The target was phage N-6-adenine-methyltransferase from Enterobacteriaceae.

Target sequence: MSDYGGSTTPKNERDCWQTPIEIFNALDLEFGFWLDAAASETNALCAHYLTEMDDSLSSEWASFGAIWCNPPYSDIGPWVEKAAEQCRKQTQPVVMLLPADISTGWFSSALESADELRMITGGRIQFVPASITGKRQSNPKGSVLFIWRPFIKPRHIITSVSLAELKRIGTLEAA

Starting minibinder sequence: MKKKLEKKLERMFKNFVRYVVEFLEDVFDDDDDDDDDEDNKEILEQMLQQLLKLYEMYEEIKK

Here is the predicted structure of the unmutated complex.
């Protein structure tokens, strides 16, 4: 039995992990997110969002701005395909937060379709659990961002940002 | 709250302008005409639609 996705956390718990607000805020300053494509009412990071009940993989990701996606990690491949499709269809950037599990098939697919892979270095994101009593958890292999950009052919850019820098930017929220 | 939304809209406009410039550079620097000009035309039409979406947000913020 192979561990595709690099996770040993029970599926339902990992699928409910929330991106820490400071990480989201840092990226929001760059992209201007309008839609959270894989959220719940309790963990949505945008005023506009799609949930499991909406069935994000079967829905249109209609958005006036960039699209944030921290999908369930139990089956990432369809989400990578959906992001590429919707970036073109909605003509909006899609930014997806995924495990740094470089040997998987979906990672290879994401590299092929996305404009940018941004490596998050210097630590692992401590995701917020859905349970109020739960402790923060991290991806064992760390995290990366895949960024699909509209209008242009994928450039396959590889960049990095430290976790510390993301946190620094995201905590400087003064108006 | 309008100030926060205005800053987000500004970022979205700046990103849109950058994407348009990058697209136009690809189209005019690339001597490869194998790609369908109809695809480029469709992309330009999509850019117009995105600009209208941004204008719509601008109007909504000004209410």
């Amino acid at each position: 039995m192979s561990d595709y996705g690099g996770s040993t956390t029970p599926k339902n718990e990992r699928d409910c992990w929330q991106t820490p607000i400071e990480i989201f805020n840092a990226l929001d300053l760059e992209f201007g997110f309008w839609l959270d494509a894989a959220a719940s009412e309790t963990n949505a990071l945008c005023a506009h969002y799609l949930t499991e009940m909406d069935d994000s993989l079967s829905s249109e990701w209609a958005s006036f701005g960039a699209i944030w996606c921290n999908p369930p990690y139990s089956d990432i491949g369809p989400w990578v395909e959906k992001a590429a499709e919707q970036c073109r269809k909605q003509t909006q950037p899609v930014v997806m937060l995924l495990p740094a599990d470089i040997s998987t098939g979906w990672f290879s697919s994401a590299l092929e379709s996305a404009d940018e892979l941004r490596m998050i270095t210097g630590g692992r994101i401590q995701f917020v659990p859905a349970s109020i009593t739960g402790k923060r958890q991290s991806n064992p292999k760390g995290s990366v961002l895949f960024i699909w950009r509209p209008f242009i052919k994928p450039r396959h850019i590889i960049t990095s940002v430290s976790l510390a820098e993301l946190k620094r930017i995201g905590t400087l929220e003064a108006a | 709250m309008k100030k926060k939304l205005e800053k987000k809209l500004e970022r979205m406009f700046k990103n849109f302008v950058r994407y348009v410039v990058e697209f136009l550079e690809d189209v005019f620097d690339d001597d490869d005409d194998d790609d369908d000009d109809e695809d480029n035309k469709e992309i330009l039409e999509q850019m117009l639609q995105q600009l209208l979406k941004l204008y719509e947000m601008y109007e909504e913020i000004k209410k």

Every structure and outcome described here reflects how a predictive model saw the interface, and none was measured in a laboratory.

The first mutant carried Phe23Tyr, which added a hydroxyl group to an aromatic ring in the binder's first helix. The starting design could not be placed reliably on the target, so Phe23 had no assignable partners. The mutant scored about level with the start, which remained the incumbent, or best design so far. Its placement was also uncertain, leaving no contacts to interpret.

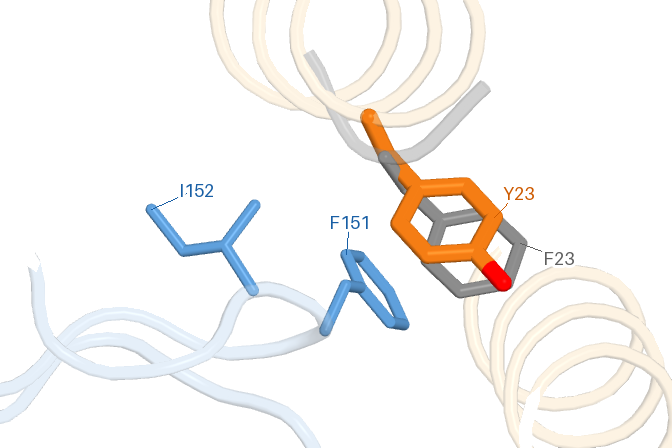
Binder substitution Phe23Tyr, with the old side chain in gray, the new one in orange, and target Phe151 and Ile152 in blue. In every panel, a dashed line is a polar contact in that particular model; the discussion ignores those that don't recur across predictions.

Arg11Leu exchanged a long, positively charged side chain in the first helix for a compact hydrophobic one. Arg11 likewise had no dependable contacts. The mutant was superior by the score and became the incumbent. The binder now took up a defined position, with Leu11 against target Glu30 and Phe31. Leucine probably suited the nonpolar parts of these residues, which it could cover without burying a charge.

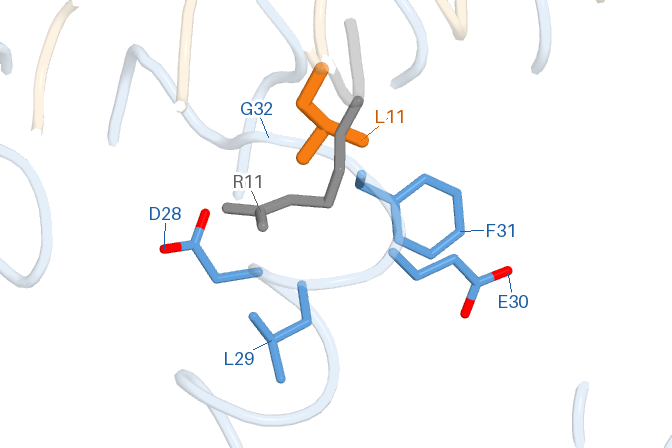
Binder substitution Arg11Leu beside the target stretch from Asp28 to Gly32.

Met12His altered the neighboring binder residue, whose methionine lay against target Trp34, Phe64 and Gly65. Predicted binding was greatly reduced, and Met12 was kept. The model no longer settled on an arrangement for the complex. A flexible, nonpolar methionine can mold itself to an aromatic patch, and the more rigid, polar histidine presumably could not do the same.

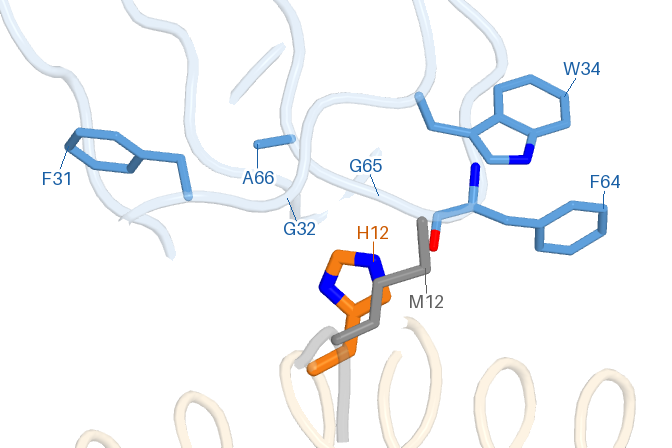
Binder substitution Met12His, with target residues including Trp34, Phe64 and Gly65.

Glu22Asp shortened an acidic side chain in the first helix that formed a salt bridge with target Arg155. This mutant scored above the incumbent and replaced it, carrying Arg11Leu along. Asp22 paired with the same arginine, so the contacts alone did not explain the gain. The shorter side chain may have given up less freedom of movement in forming the bridge.

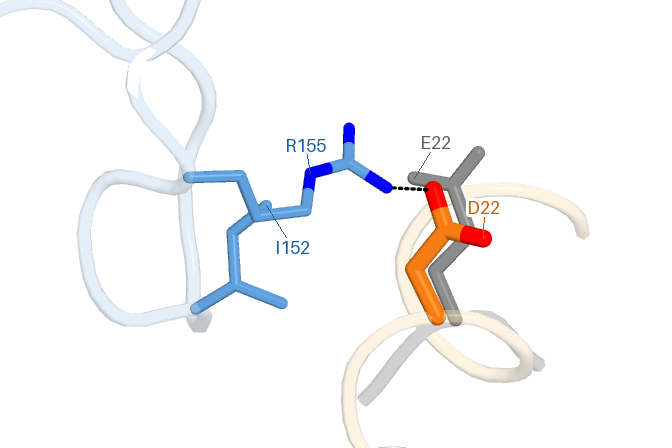
Binder substitution Glu22Asp near target Ile152 and Arg155.

Lys8Leu + Asp34Ser changed both the first helix and the binder's loop. Lys8 formed a salt bridge with target Asp28, rested against Gly32 and Phe33, and hydrogen-bonded to the Phe33 backbone, whereas binder Asp34 had no lasting partner on the target. The pair was expected to hurt binding and was dropped. Leu8 retained only the contact with Gly32, and Ser34 remained unengaged. Loss of the lysine's polar interactions was the likelier cause, although this mutant did not separate the substitutions.

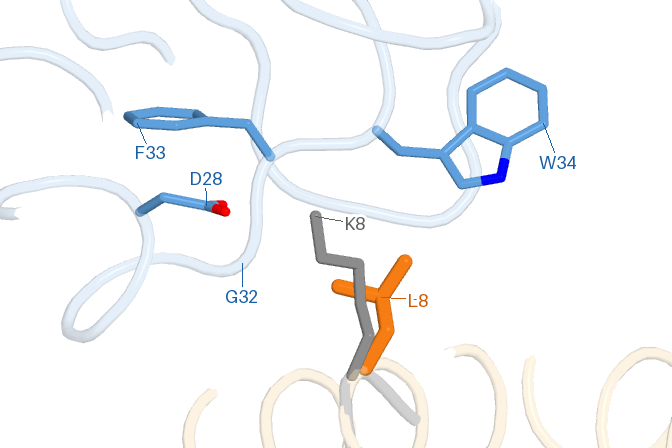
Binder substitution Lys8Leu with target Asp28, Gly32, Phe33 and Trp34.

Asp32Glu lengthened an acidic residue in the binder's loop that made no consistent contact with the target. Predicted binding was essentially unchanged, and the incumbent stood. Glu32 found no partner either, so keeping the same charge at this position probably left the interface undisturbed.

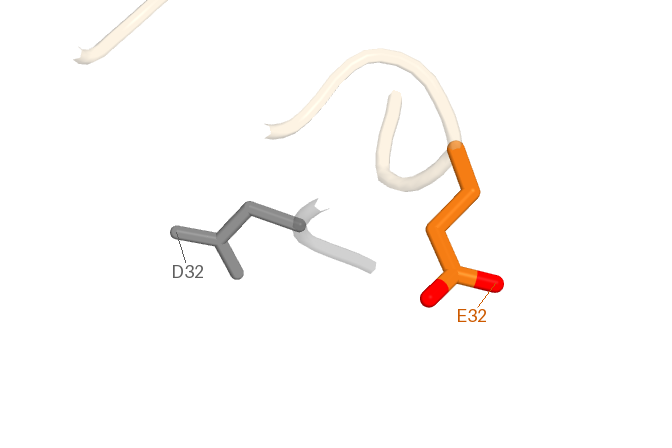
Binder substitution Asp32Glu, with the old binder superimposed on the new pose and no target residue near enough to draw.

Tyr19Thr put a small, branched residue in the first helix, where tyrosine lay against target Pro93, Arg149, Pro150 and Phe151. The mutant scored far below the incumbent and was discarded. Thr19 reached only Phe151. Elsewhere, binder Leu11 lost target Phe31, binder Asp22 lost its bridge to target Arg155, and binder Phe23 lost target Phe151. These scattered losses suggested that the broad tyrosine ring helped seat the whole helix. Threonine's weaker tendency to form helices may have added to the cost.

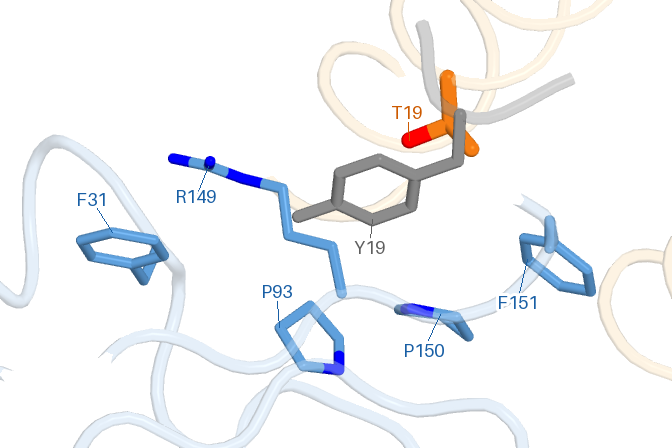
Binder substitution Tyr19Thr among target Phe31, Pro93, Arg149, Pro150 and Phe151.

Leu54Glu introduced a negative charge into the second helix, at a leucine that only grazed target Phe64. The mutant was inferior by the score, so Leu54 stayed. Glu54 made no persistent contact with the target. So small a change in contacts explained little, but the leucine may have supported packing between the binder's helices, or a charge may have been unfavorable near the aromatic ring.

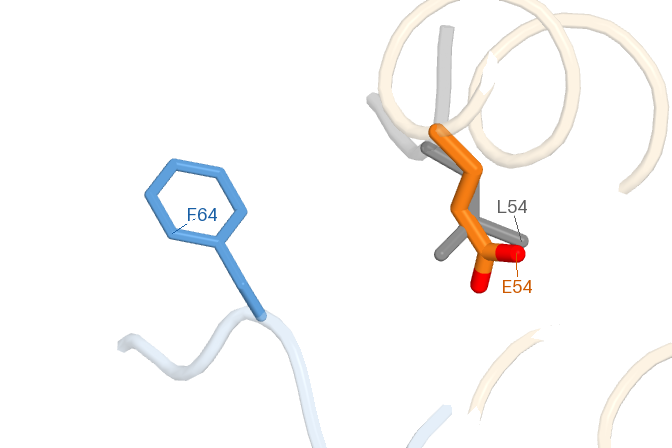
Binder substitution Leu54Glu near target Phe64.

Asp34Glu added a methylene group to a binder loop residue that had no regular target partner. The mutant scored roughly the same as the incumbent and was not adopted. Glu34 also stayed free of the target. As at binder position 32, the length of the acidic side chain appeared to matter little.

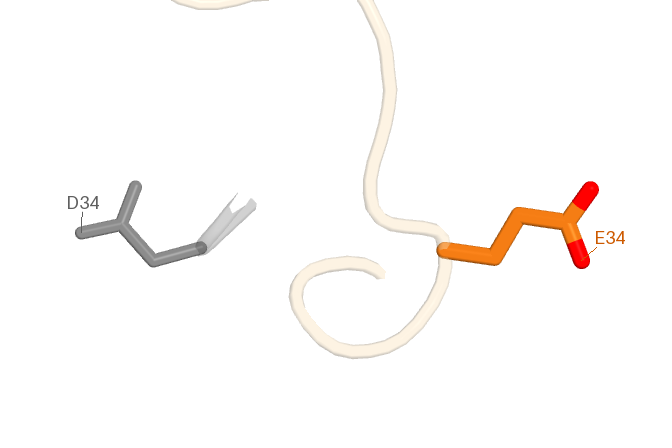
Binder substitution Asp34Glu, with the old binder overlaid on the new pose and no target residue within drawing distance.

Tyr19Pro + Phe23Val replaced aromatic residues one turn apart in the first helix. Tyr19 covered target Pro93 and Arg149 through Phe151, and Phe23 also leaned on Phe151. Predicted binding was sharply reduced, and both rings were retained. The mutant had no trustworthy placement on the target. Both substitutions removed packing surface, and proline, which lacks a backbone amide hydrogen, could also have disrupted the helix. Their separate shares of the loss could not be determined.

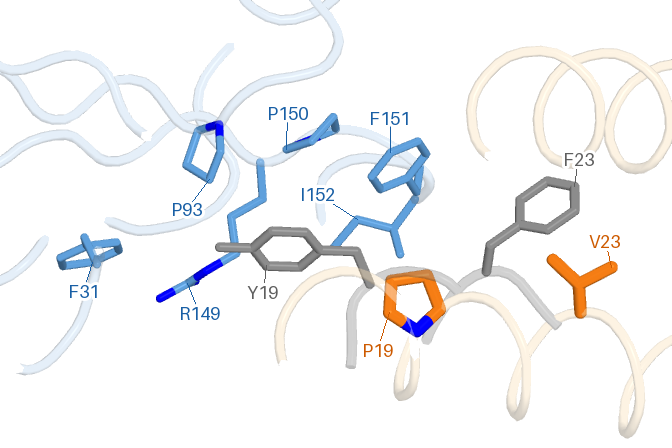
Binder substitutions Tyr19Pro + Phe23Val, with target Phe31, Pro93 and Arg149 through Ile152.

Ile43Trp enlarged a hydrophobic residue in the second helix that touched target Phe151. The mutant was far inferior by the score and was set aside. The model could not position it with confidence. Because binder Tyr19 and Phe23 already gathered around the same phenylalanine, there was probably too little room for an indole ring, however suitable its hydrophobic character.

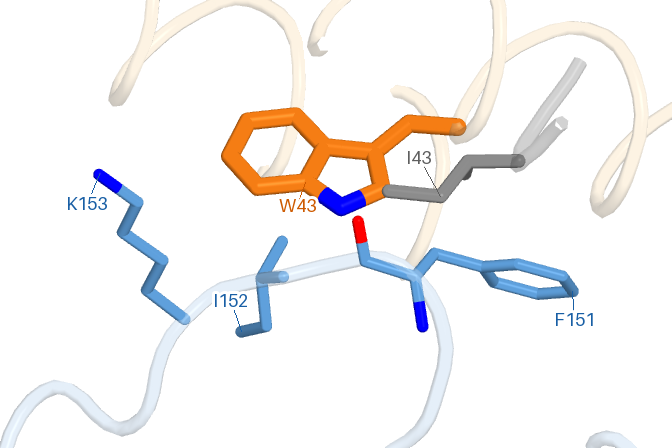
Binder substitution Ile43Trp beside target Phe151, Ile152 and Lys153.

Tyr19Arg + Leu54Gln made a position in each helix more polar. Tyr19 sat against target Pro93, Arg149, Pro150 and Phe151, while Leu54 lightly brushed target Phe64. The combination was expected to hurt binding severely and was not carried forward. No reliable complex emerged. Arginine would have traded an aromatic face for a positive charge near target Arg149, a plausible penalty given the result with Tyr19Thr. However, a polar residue at binder position 54 had also been unfavorable, so either substitution or both could have been responsible.

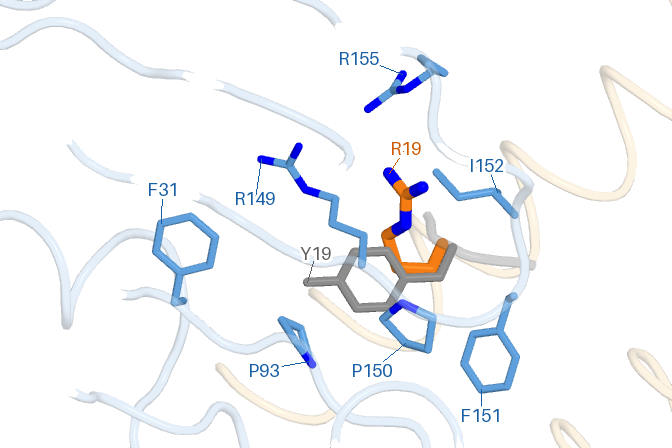
Binder substitution Tyr19Arg, with target residues including Pro93, Arg149, Pro150 and Phe151.

Leu11Glu placed an acid where the incumbent's leucine contacted target Leu29, Glu30, Phe31 and Gly32. The mutant scored far below the incumbent, which kept its leucine. As with arginine at this position, the binder's location became uncertain. Repulsion from target Asp28 and Glu30 may have contributed, but leucine had now outscored residues of both charges, which pointed to a need for nonpolar packing.

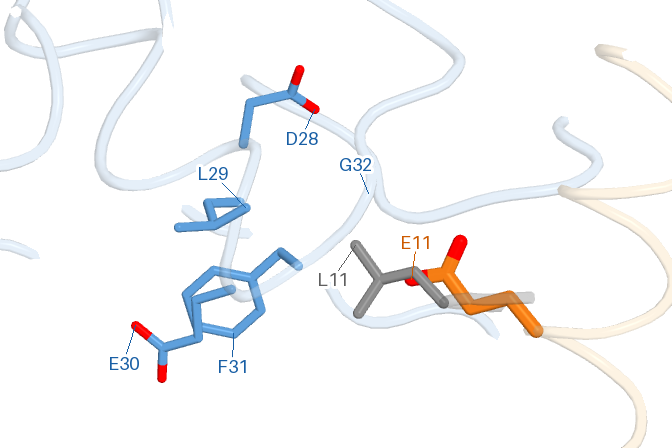
Binder substitution Leu11Glu alongside target Asp28, Leu29, Glu30, Phe31 and Gly32.

Met57Tyr brought an aromatic ring to a site in the second helix where methionine rested on target Phe64. Predicted binding was about the same, and the incumbent was retained. Tyr57 lay against both target Trp34 and Phe64 and formed a hydrogen bond with Trp34. The added contacts brought no evident benefit, perhaps because the cost of stripping water from the hydroxyl group offset them.

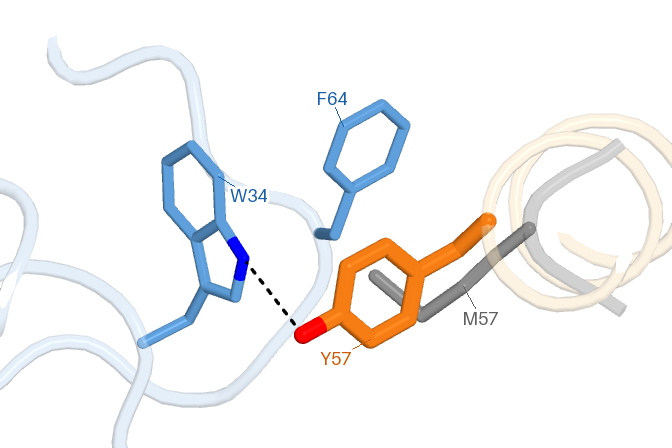
Binder substitution Met57Tyr with target Trp34 and Phe64.

Asp26Gln + Met57Leu removed a charge from the first helix and exchanged hydrophobic residues in the second. Asp26 made only glancing contact with target Lys153, and Met57 touched target Phe64. Predicted binding was improved, and both substitutions joined Arg11Leu and Glu22Asp in a new incumbent. Gln26 rested against target Ile152 and hydrogen-bonded to the backbone of Lys153, while Leu57 contacted target Trp34 as well as Phe64. Glutamine's longer reach and amide group may have suited the backbone, and leucine may have fitted the aromatic patch more snugly. Neither was tested alone, so the gain belonged to the pair.

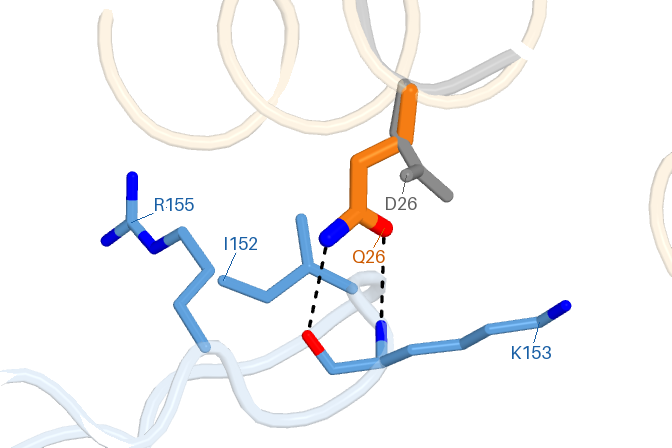
Binder substitution Asp26Gln near target Ile152, Lys153 and Arg155.

Asn15Ser shortened a polar residue in the first helix that hydrogen-bonded to the backbone of target Glu30 and Phe31. The mutant scored below the incumbent, and Asn15 was kept. Ser15 only skimmed those residues, and binder Gln46 also lost its hydrogen bond to the backbone of target Arg88. Serine was probably too short to stand in for asparagine, whose amide can donate and accept hydrogen bonds farther from the helix.

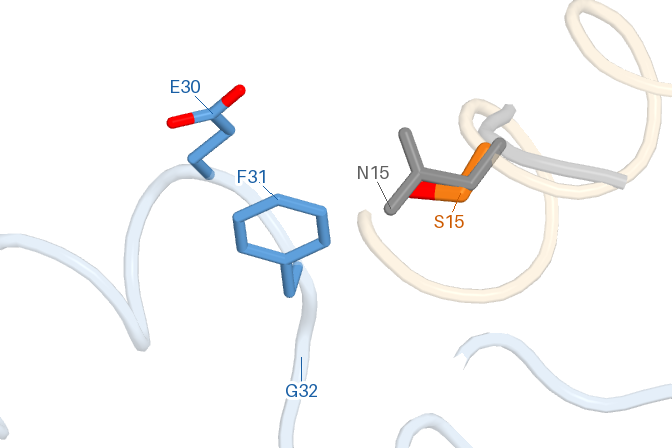
Binder substitution Asn15Ser beside target Glu30, Phe31 and Gly32.

Lys8Ile placed a branched hydrophobic residue where the binder's lysine formed a salt bridge with target Asp28, touched Gly32 and hydrogen-bonded to the Phe33 backbone. The substitution was expected to hurt binding greatly and was rejected. Ile8 lost these interactions and lay against target Trp34 instead, and a new salt bridge between binder Asp36 and target Lys153 did not compensate. Together with the earlier mutant containing Lys8Leu, this suggested that hydrophobic contact could not replace the lysine's charged amino group.

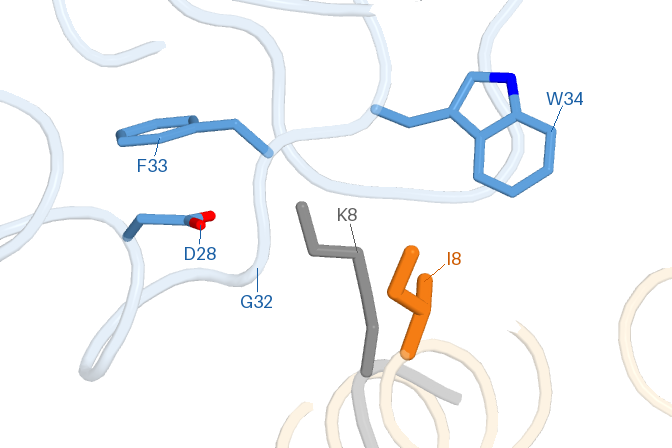
Binder substitution Lys8Ile among target Asp28, Gly32, Phe33 and Trp34.

The best design overall carried Arg11Leu + Glu22Asp + Asp26Gln + Met57Leu. It scored far above the starting design, and its interface was predicted with confidence.

Final sequence: MKKKLEKKLELMFKNFVRYVVDFLEQVFDDDDDDDDDEDNKEILEQMLQQLLKLYELYEEIKK

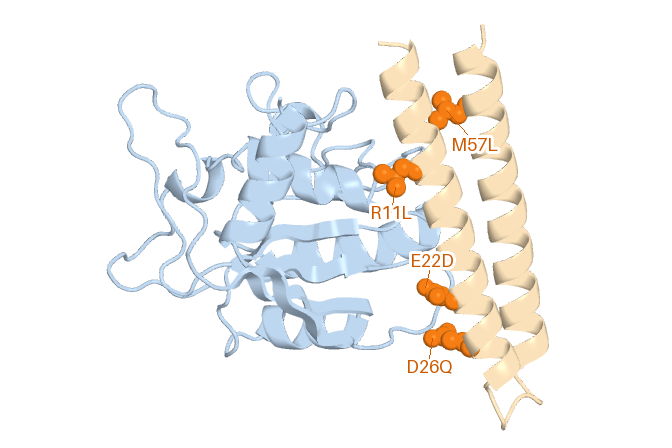
The whole final complex, with the target in pale blue, the binder in pale orange, and side chains that differ from the start as orange spheres.

The predictions favored a binder that covered the target's nonpolar surfaces with side chains of suitable size. Target Phe151 was surrounded by binder Phe16, Tyr19, Phe23, Ile43 and Met47, with the aromatic ring at position 19 extending to target Pro93, Arg149 and Pro150. Target Phe64 was met by binder Met12, Lys53 and Leu57, and a leucine at binder position 11 suited the target surface around Glu30 and Gly32.

Around this packing, the predictions favored polar groups able to reach particular partners: binder Lys8 for target Asp28 and the Phe33 backbone, binder Asn15 for the target backbone at Glu30 and Phe31, and binder Asp22 for target Arg155. Binder Gln26 and Gln46 bonded to the target backbone at Lys153 and Arg88, respectively, and binder Gln50 to target Thr91 and Gln92, though the individual value of these glutamines was untested.

On the binder, the predictions argued against a charge at position 11, histidine at 12, loss of the ring at 19, tryptophan at 43, an acid at 54, a shorter side chain at 15 and a hydrophobic replacement for Lys8. Conservative exchanges in the acidic loop made little predicted difference.